The target is a response regulatory domain-containing protein from Pseudodesulfovibrio.

Target sequence: MNVVNCSILIVDDSEDFLNLLLTYLDDTGCTVAVARDGEDAVDLCERKRFDLIIMDIIMPLMDGVDAIRAIRRMEAQTRRSPTPILAISGEGSLQTGVDSMDAGATRMLVKPITGQDLQSTVMEMMGKTTR

Starting minibinder: SNVEGPEELLELALEAIEEANRAMAAGDDELTDEKIRVIAKTIRVVREPPLSPRAKELLAEVERKFAALKRAYGA

Computed backbone of the complex, before any changes:
Amino acid sequence: MNVVNCSILIVDDSEDFLNLLLTYLDDTGCTVAVARDGEDAVDLCERKRFDLIIMDIIMPLMDGVDAIRAIRRMEAQTRRSPTPILAISGEGSLQTGVDSMDAGATRMLVKPITGQDLQSTVMEMMGKTTR
Amino acid sequence: SNVEGPEELLELALEAIEEANRAMAAGDDELTDEKIRVIAKTIRVVREPPLSPRAKELLAEVERKFAALKRAYGA
């Protein structure tokens, strides 16, 4: 399935994982932008509207949840519809899932993830551009 | 099955209720309290978006079992 004229923002400071995500998304045809931290992500979202945000909330990077909150705050202040946010986590505990959703994530993928899981989730979320 | 949304969180909440019941039976109040807090938060958070029919059924089951857990623990 082709998603024409789609734009994705990936927020991740891990070079290896970022390269993996880029590889998995290569055949979607979407334009992909990268932010290395939450402040960069908010700056990019202020300048451009994305159809989907992929947020890696790795345990040592506690600012991933804060980045989600900051994006939601910026969207509310600028009266934008919430952009779908896919959180990616190294743990699938109930606490992590609930905290991510409470911060404003739309869905969560738990590592390890496959290209198929990522692509199918992205396509499902891109099919609905509003919440 | 790596995707988590409201249905998956509610399924995990059912497991957390069973864990809380076991912790309560073992006299582990700290773990019981921890599970009660996360279950309560789950119920609040999953209500924010519109729910699928399956998520509504799961939510109703979670609420019934959670009420029973709270009565047994906090009564």

All structures and outcomes here are computed predictions, assessed at the binding interface, and none is measured.

## Step 1: V3→S

With the starting design as the reference (the best design so far), what does V3→S do in the binder's N-terminal loop?

Prediction: A large loss. Binder V3 rests against target L109, whereas S3 makes a backbone hydrogen bond to target R107. Binder N2 loses its hydrogen bonds to target V110 and P112, although binder L9 gains contact with target M108. The reference stays.

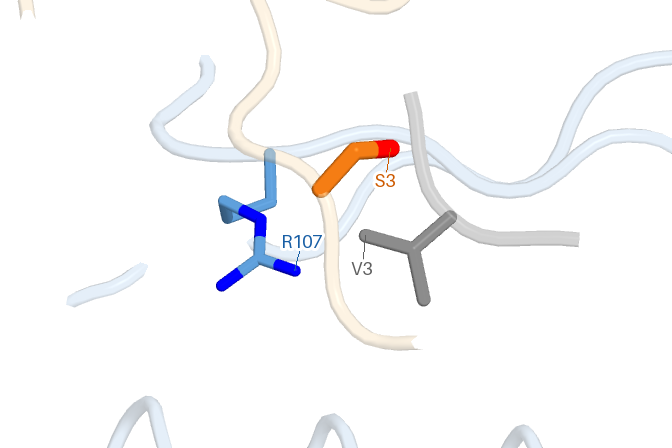
V3→S near target R107, with the old binder laid onto the new pose, the old side chain gray, the new one orange and the target blue. Dashes in these pictures mark polar contacts in a single prediction; a bond that most other predictions lack is treated as absent in the text.

## Step 2: E4→W

What happens when E4→W puts an aromatic ring in the same binder loop?

Prediction: The modelled interaction gets stronger. Like the glutamate, W4 makes a backbone hydrogen bond with target M108 and touches M108 and V110, but it also reaches target G92, S93 and G97. A broad, largely nonpolar ring probably suits this uncharged patch better than a carboxylate. This design becomes the reference.

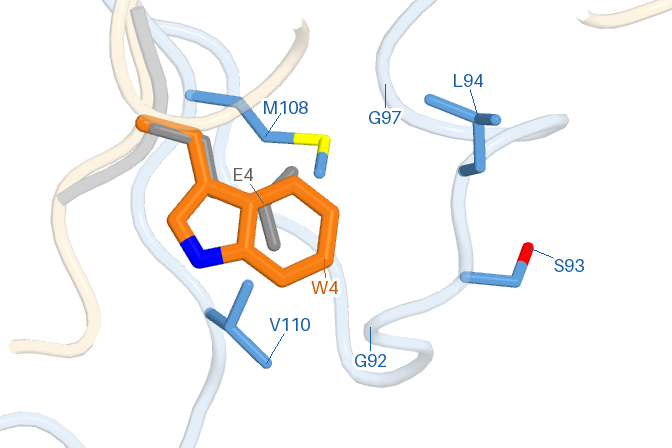
E4→W among target G92, S93, G97, M108 and V110.

## Step 3: V3→L

How does a longer aliphatic side chain, V3→L, fare in the binder loop?

Prediction: The mutation is expected to be neutral. Leucine keeps the contact with target L109 and adds R107 and T121, yet the wider contact brings no clear advantage. The reference keeps V3.

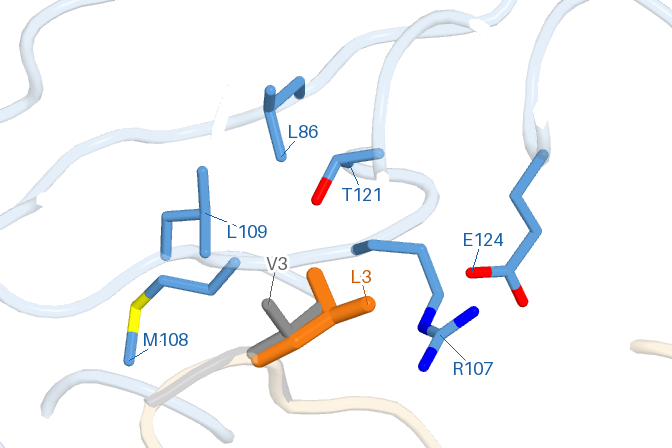
V3→L beside target R107, L109 and T121.

## Step 4: N2→I

What follows when N2→I makes a polar residue in the binder loop hydrophobic?

Prediction: It is expected to hurt. Binder N2 hydrogen-bonds to the backbone of target V110 and P112, while isoleucine only grazes M108, L109 and V110. The missing polar contacts are the likely cost, despite a new hydrogen bond from binder S1 to target D117. N2 stays.

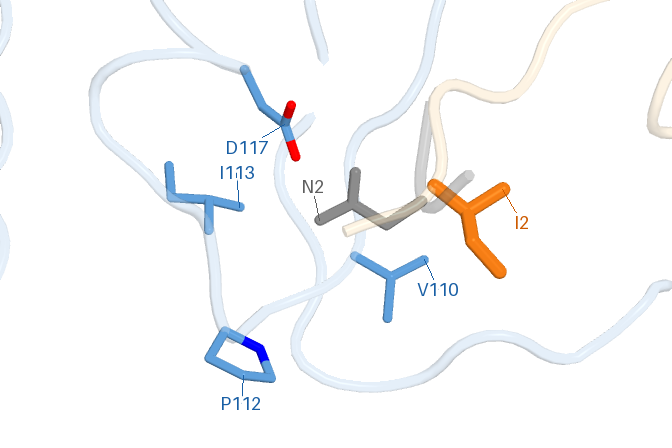
N2→I near target V110, P112, I113 and D117.

## Step 5: L12→D

What is the effect of L12→D in the binder's first helix?

Prediction: A large predicted loss. Both residues contact target L94, but aspartate offers it a short, charged side chain, which probably pays a penalty for shedding water there. Binder W4 also loses contact with target G97. The reference keeps L12.

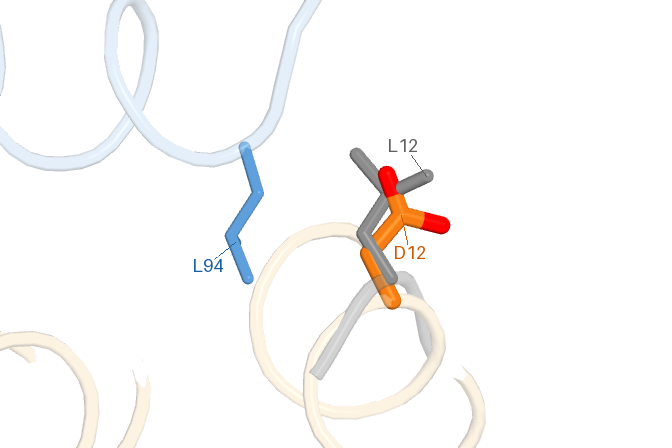
L12→D next to target L94.

## Step 6: W4→I

What if W4→I trades the ring in the binder loop for a branched side chain?

Prediction: The modelled interaction is about the same. Isoleucine retains the backbone hydrogen bond with target M108 and the contacts with G92, M108 and V110, giving up S93 and G97. This suggests that nonpolar character matters more here than the ring's full reach. W4 remains in the reference.

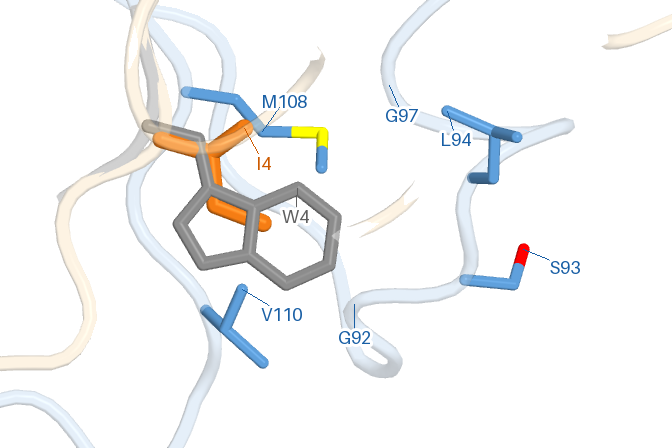
W4→I among target G92, S93, G97, M108 and V110.

## Step 7: V3→W

How does the binder loop respond to another tryptophan, V3→W?

Prediction: It underperforms in silico. Tryptophan touches target L109, as valine does, and finds no new partner. Binder N2 loses its backbone pairing with target V110 and its hydrogen bond to P112, so the bulk may shift the loop with nothing in return. The mutation is dropped.

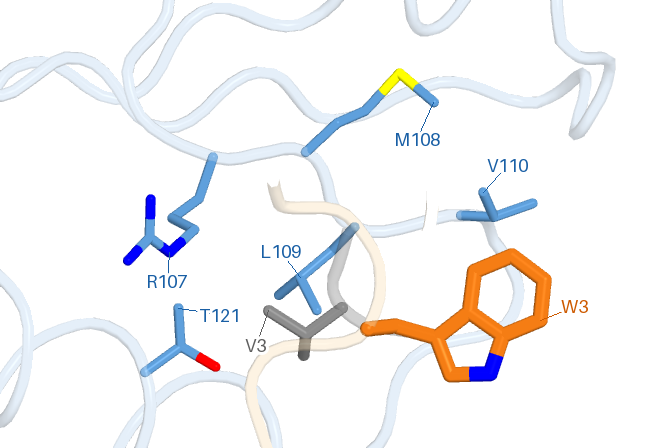
V3→W near target R107, L109, V110 and T121.

## Step 8: L9→M

What comes of L9→M, an exchange of hydrophobic residues in the binder's first helix?

Prediction: It is expected to be strongly deleterious. Methionine meets the same target residues as leucine, L94, G97, V98 and M101, so the contacts do not explain the result. Leucine's branched, less flexible shape may fit better. L9 stays.

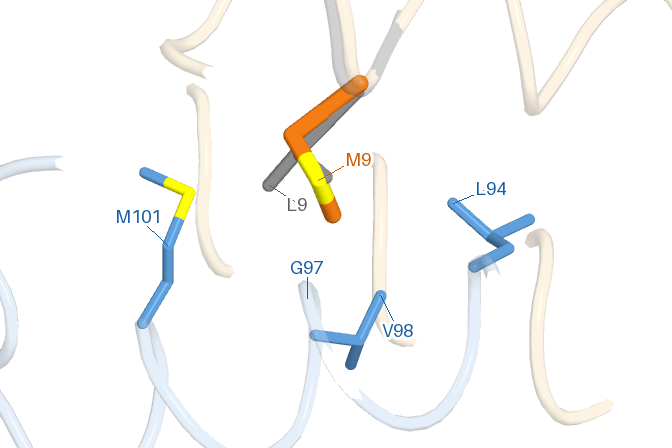
L9→M against target L94, G97, V98 and M101.

## Step 9: V3→D

What does a negative charge, V3→D, do in the binder loop?

Prediction: The modelled interaction gets much weaker. Aspartate still touches target L109 but lies close to the negatively charged target E124. Repulsion, along with a charge beside a nonpolar residue, is a plausible cause. The reference is unchanged.

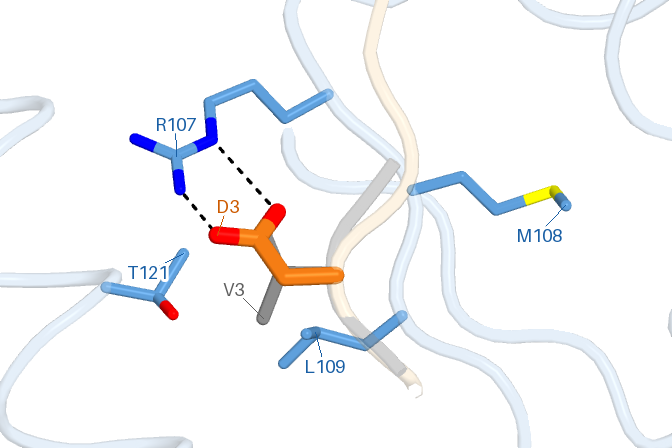
V3→D beside target R107, M108, L109 and T121.

## Step 10: K41→M

What happens when K41→M removes a charge from the binder's second helix?

Prediction: A predicted loss. Binder K41 lies against target V98 and forms salt bridges with D99 and D102. Methionine keeps only V98, which suggests that the charge pairing is useful. Binder W4 also loses target G97, and binder L9 loses target V98. K41 is retained.

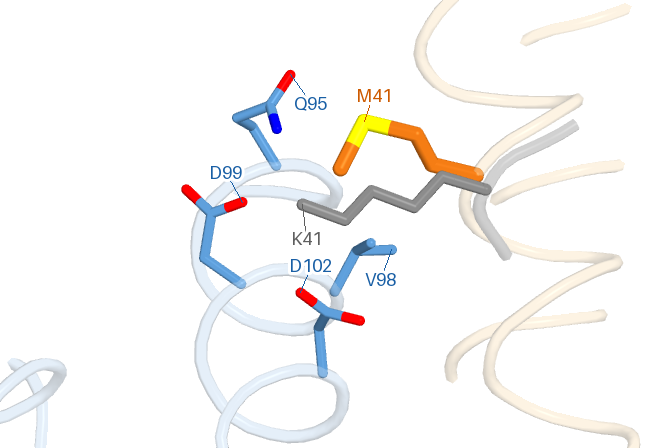
K41→M near target Q95, V98, D99 and D102.

## Step 11: V45→K

And if V45→K adds a charge one turn further along that binder helix?

Prediction: It is expected to hurt considerably. Lysine keeps valine's contacts with target M101 and D102 and adds a salt bridge to D102. However, binder W4 parts from target G97, and binder L9 from target V98. The new charge pair apparently cannot replace a compact nonpolar side chain. V45 stays.

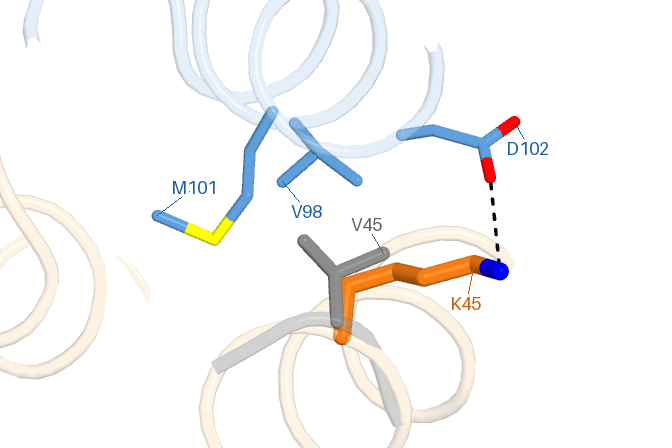
V45→K beside target V98, M101 and D102.

## Step 12: V3→S

What does V3→S do in the binder loop now that the reference carries W4?

Prediction: It outperforms the reference in silico. S3 keeps valine's contact with target L109 and also lies against R107, hydrogen-bonding to it through backbone and side chain. Binder N2 trades its backbone pairing with target V110 and its bond to P112 for a hydrogen bond to D117. Binder E8 gains a salt bridge with target R107, while binder W4 loses target G97.

The same mutation is a large predicted loss beside E4, so its effect depends on its neighbour. Perhaps W4 anchors the loop well enough for it to rearrange usefully. The design with S3 and W4 becomes the reference.

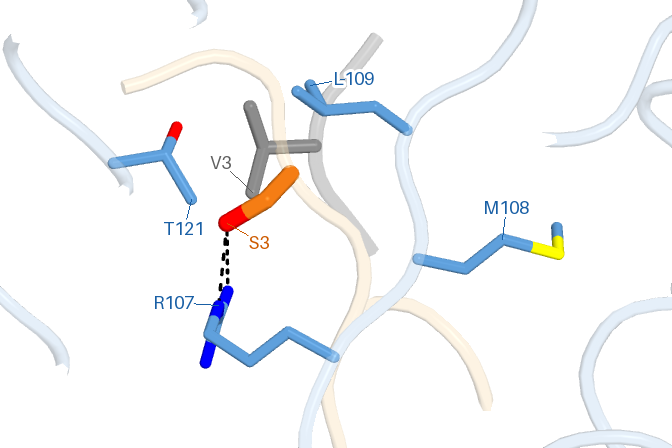
V3→S beside target R107, M108, L109 and T121.

## Step 13: N21→E

How does N21→E in the binder's first helix affect the design?

Prediction: It is expected to be neutral. Neither residue makes a lasting contact with the target, which probably explains why the charge matters little. The reference keeps N21.

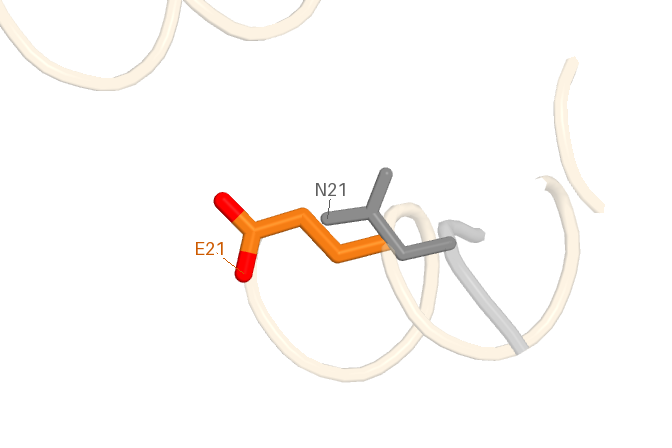
N21→E, with no target residue close enough to draw.

## Step 14: L12→R

What results from a positive charge, L12→R, in the binder's first helix?

Prediction: No clear change in silico. Arginine preserves the contact with target L94 and adds a hydrogen bond to the backbone of G92. Binder E8 loses its salt bridge with target R107, and binder V45 loses target V98. Unlike aspartate, arginine has a long aliphatic stem that may stand in for leucine. L12 stays.

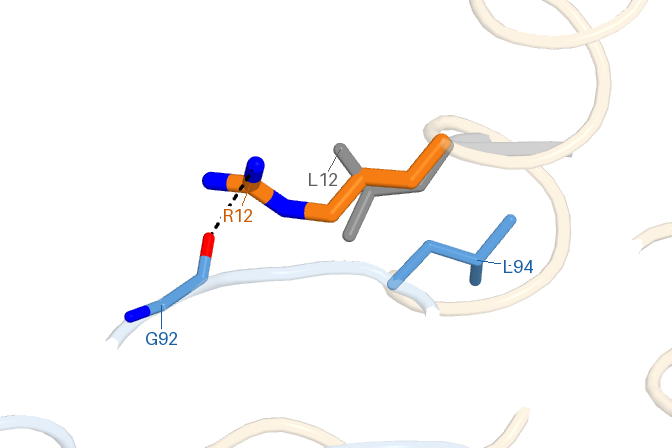
L12→R near target G92 and L94.

## Step 15: R22→E

What about reversing a charge in the same binder helix with R22→E?

Prediction: The modelled interaction holds level. This position has no steady target partner before or after, so the reversal is probably too distant to matter. It is not carried forward.

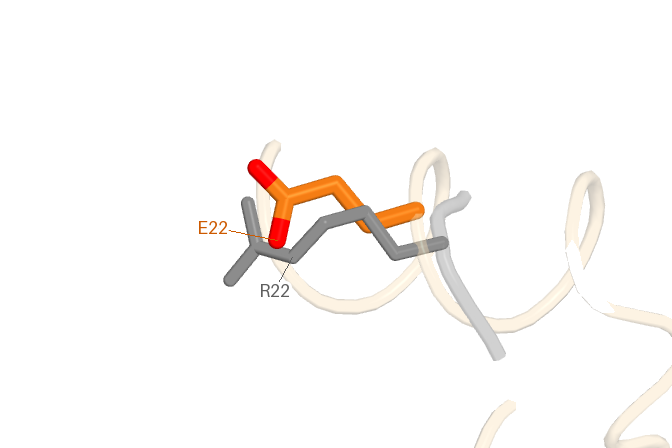
R22→E, with no target residue near enough to show.

## Step 16: V38→L

How does V38→L, a larger side chain in the binder's second helix, compare?

Prediction: About even in silico. Leucine keeps the contacts with target L94 and Q95 and reaches V98, while binder V45 loses its own contact with V98. The packing may simply be redistributed. The reference keeps V38.

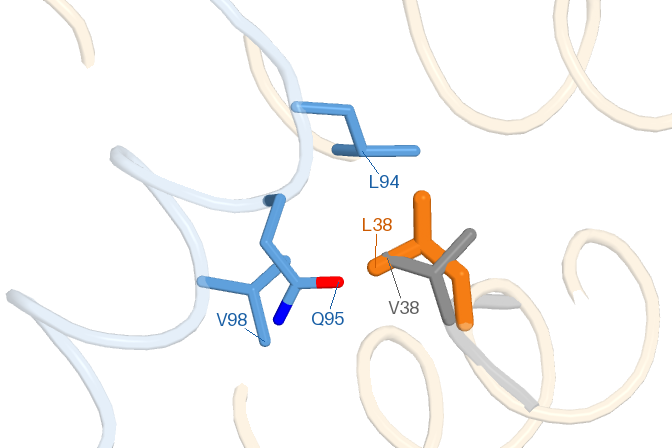
V38→L against target L94, Q95 and V98.

## Step 17: T42→M

What happens with T42→M, also in the binder's second helix?

Prediction: A large predicted loss. Either residue touches target V98, but the binder loop changes: S3 no longer rests on target R107 and L109, and N2 shifts from target D117 toward V110 and P112. Methionine may be too long for this site, displacing the binder. T42 stays.

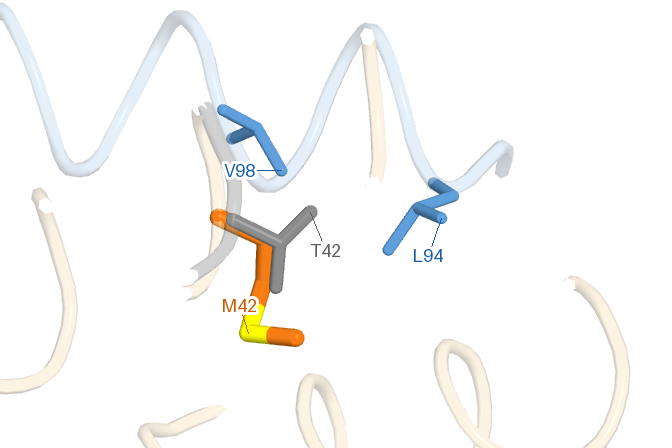
T42→M next to target L94 and V98.

## Step 18: A13→E

What is the effect of A13→E in the binder's first helix?

Prediction: It underperforms by a wide margin in silico. Alanine and glutamate both merely brush target L94, so the local contacts offer little explanation. Further away, binder N2 exchanges target D117 for a hydrogen bond to V110, and binder S3 loses its packing against target R107. The mutation is dropped.

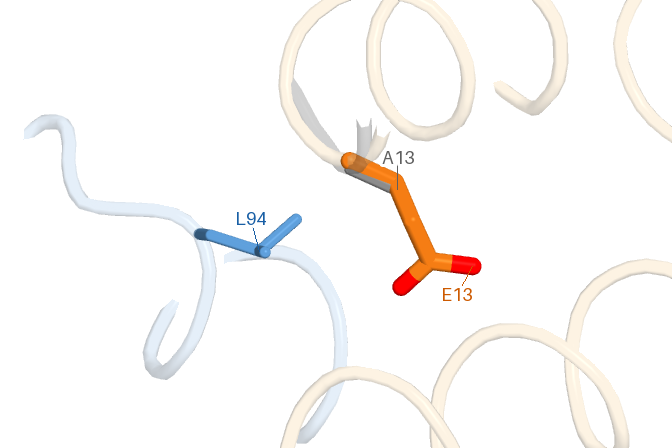
A13→E near target L94.

## What does this target want from a binder?

The best design carries E4→W and V3→S. It far outperforms the start in silico, and its interface is predicted with confidence.

Final sequence: SNSWGPEELLELALEAIEEANRAMAAGDDELTDEKIRVIAKTIRVVREPPLSPRAKELLAEVERKFAALKRAYGA

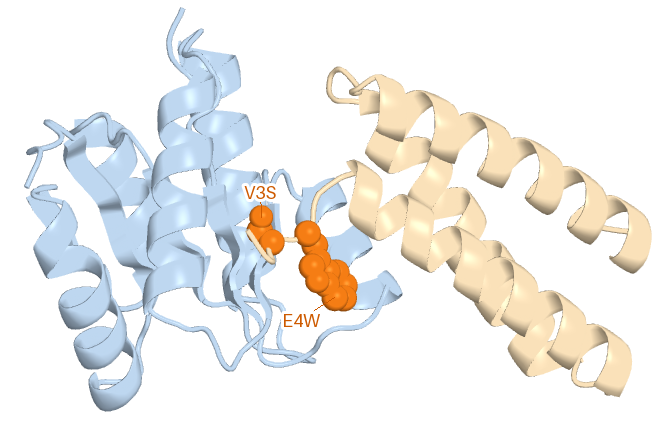
The final complex, with the target pale blue, the binder pale orange and the side chains from V3→S and E4→W as orange spheres.

The predictions favor closely fitting, uncharged side chains over target L94, G97, V98 and M101, supplied by binder P6, L9, L12, V38, T42 and V45. Leucine is preferred at position 9, and compact residues at 42 and 45. Position 38 tolerates leucine, and position 12 tolerates arginine. Alongside them, a positive charge at binder position 41 suits target D99 and D102.

In the binder loop, the predictions favor a hydrophobic residue at position 4, tryptophan or isoleucine, with its backbone paired to target M108. They also favor a hydrogen-bonding asparagine at position 2 and, with W4 in place, serine at position 3 facing target R107.

The binder changes they disfavor are acidic residues at 3, 12 and 13, tryptophan at 3, isoleucine at 2, methionine at 9, 41 and 42, lysine at 45, and serine at 3 while position 4 is still glutamate.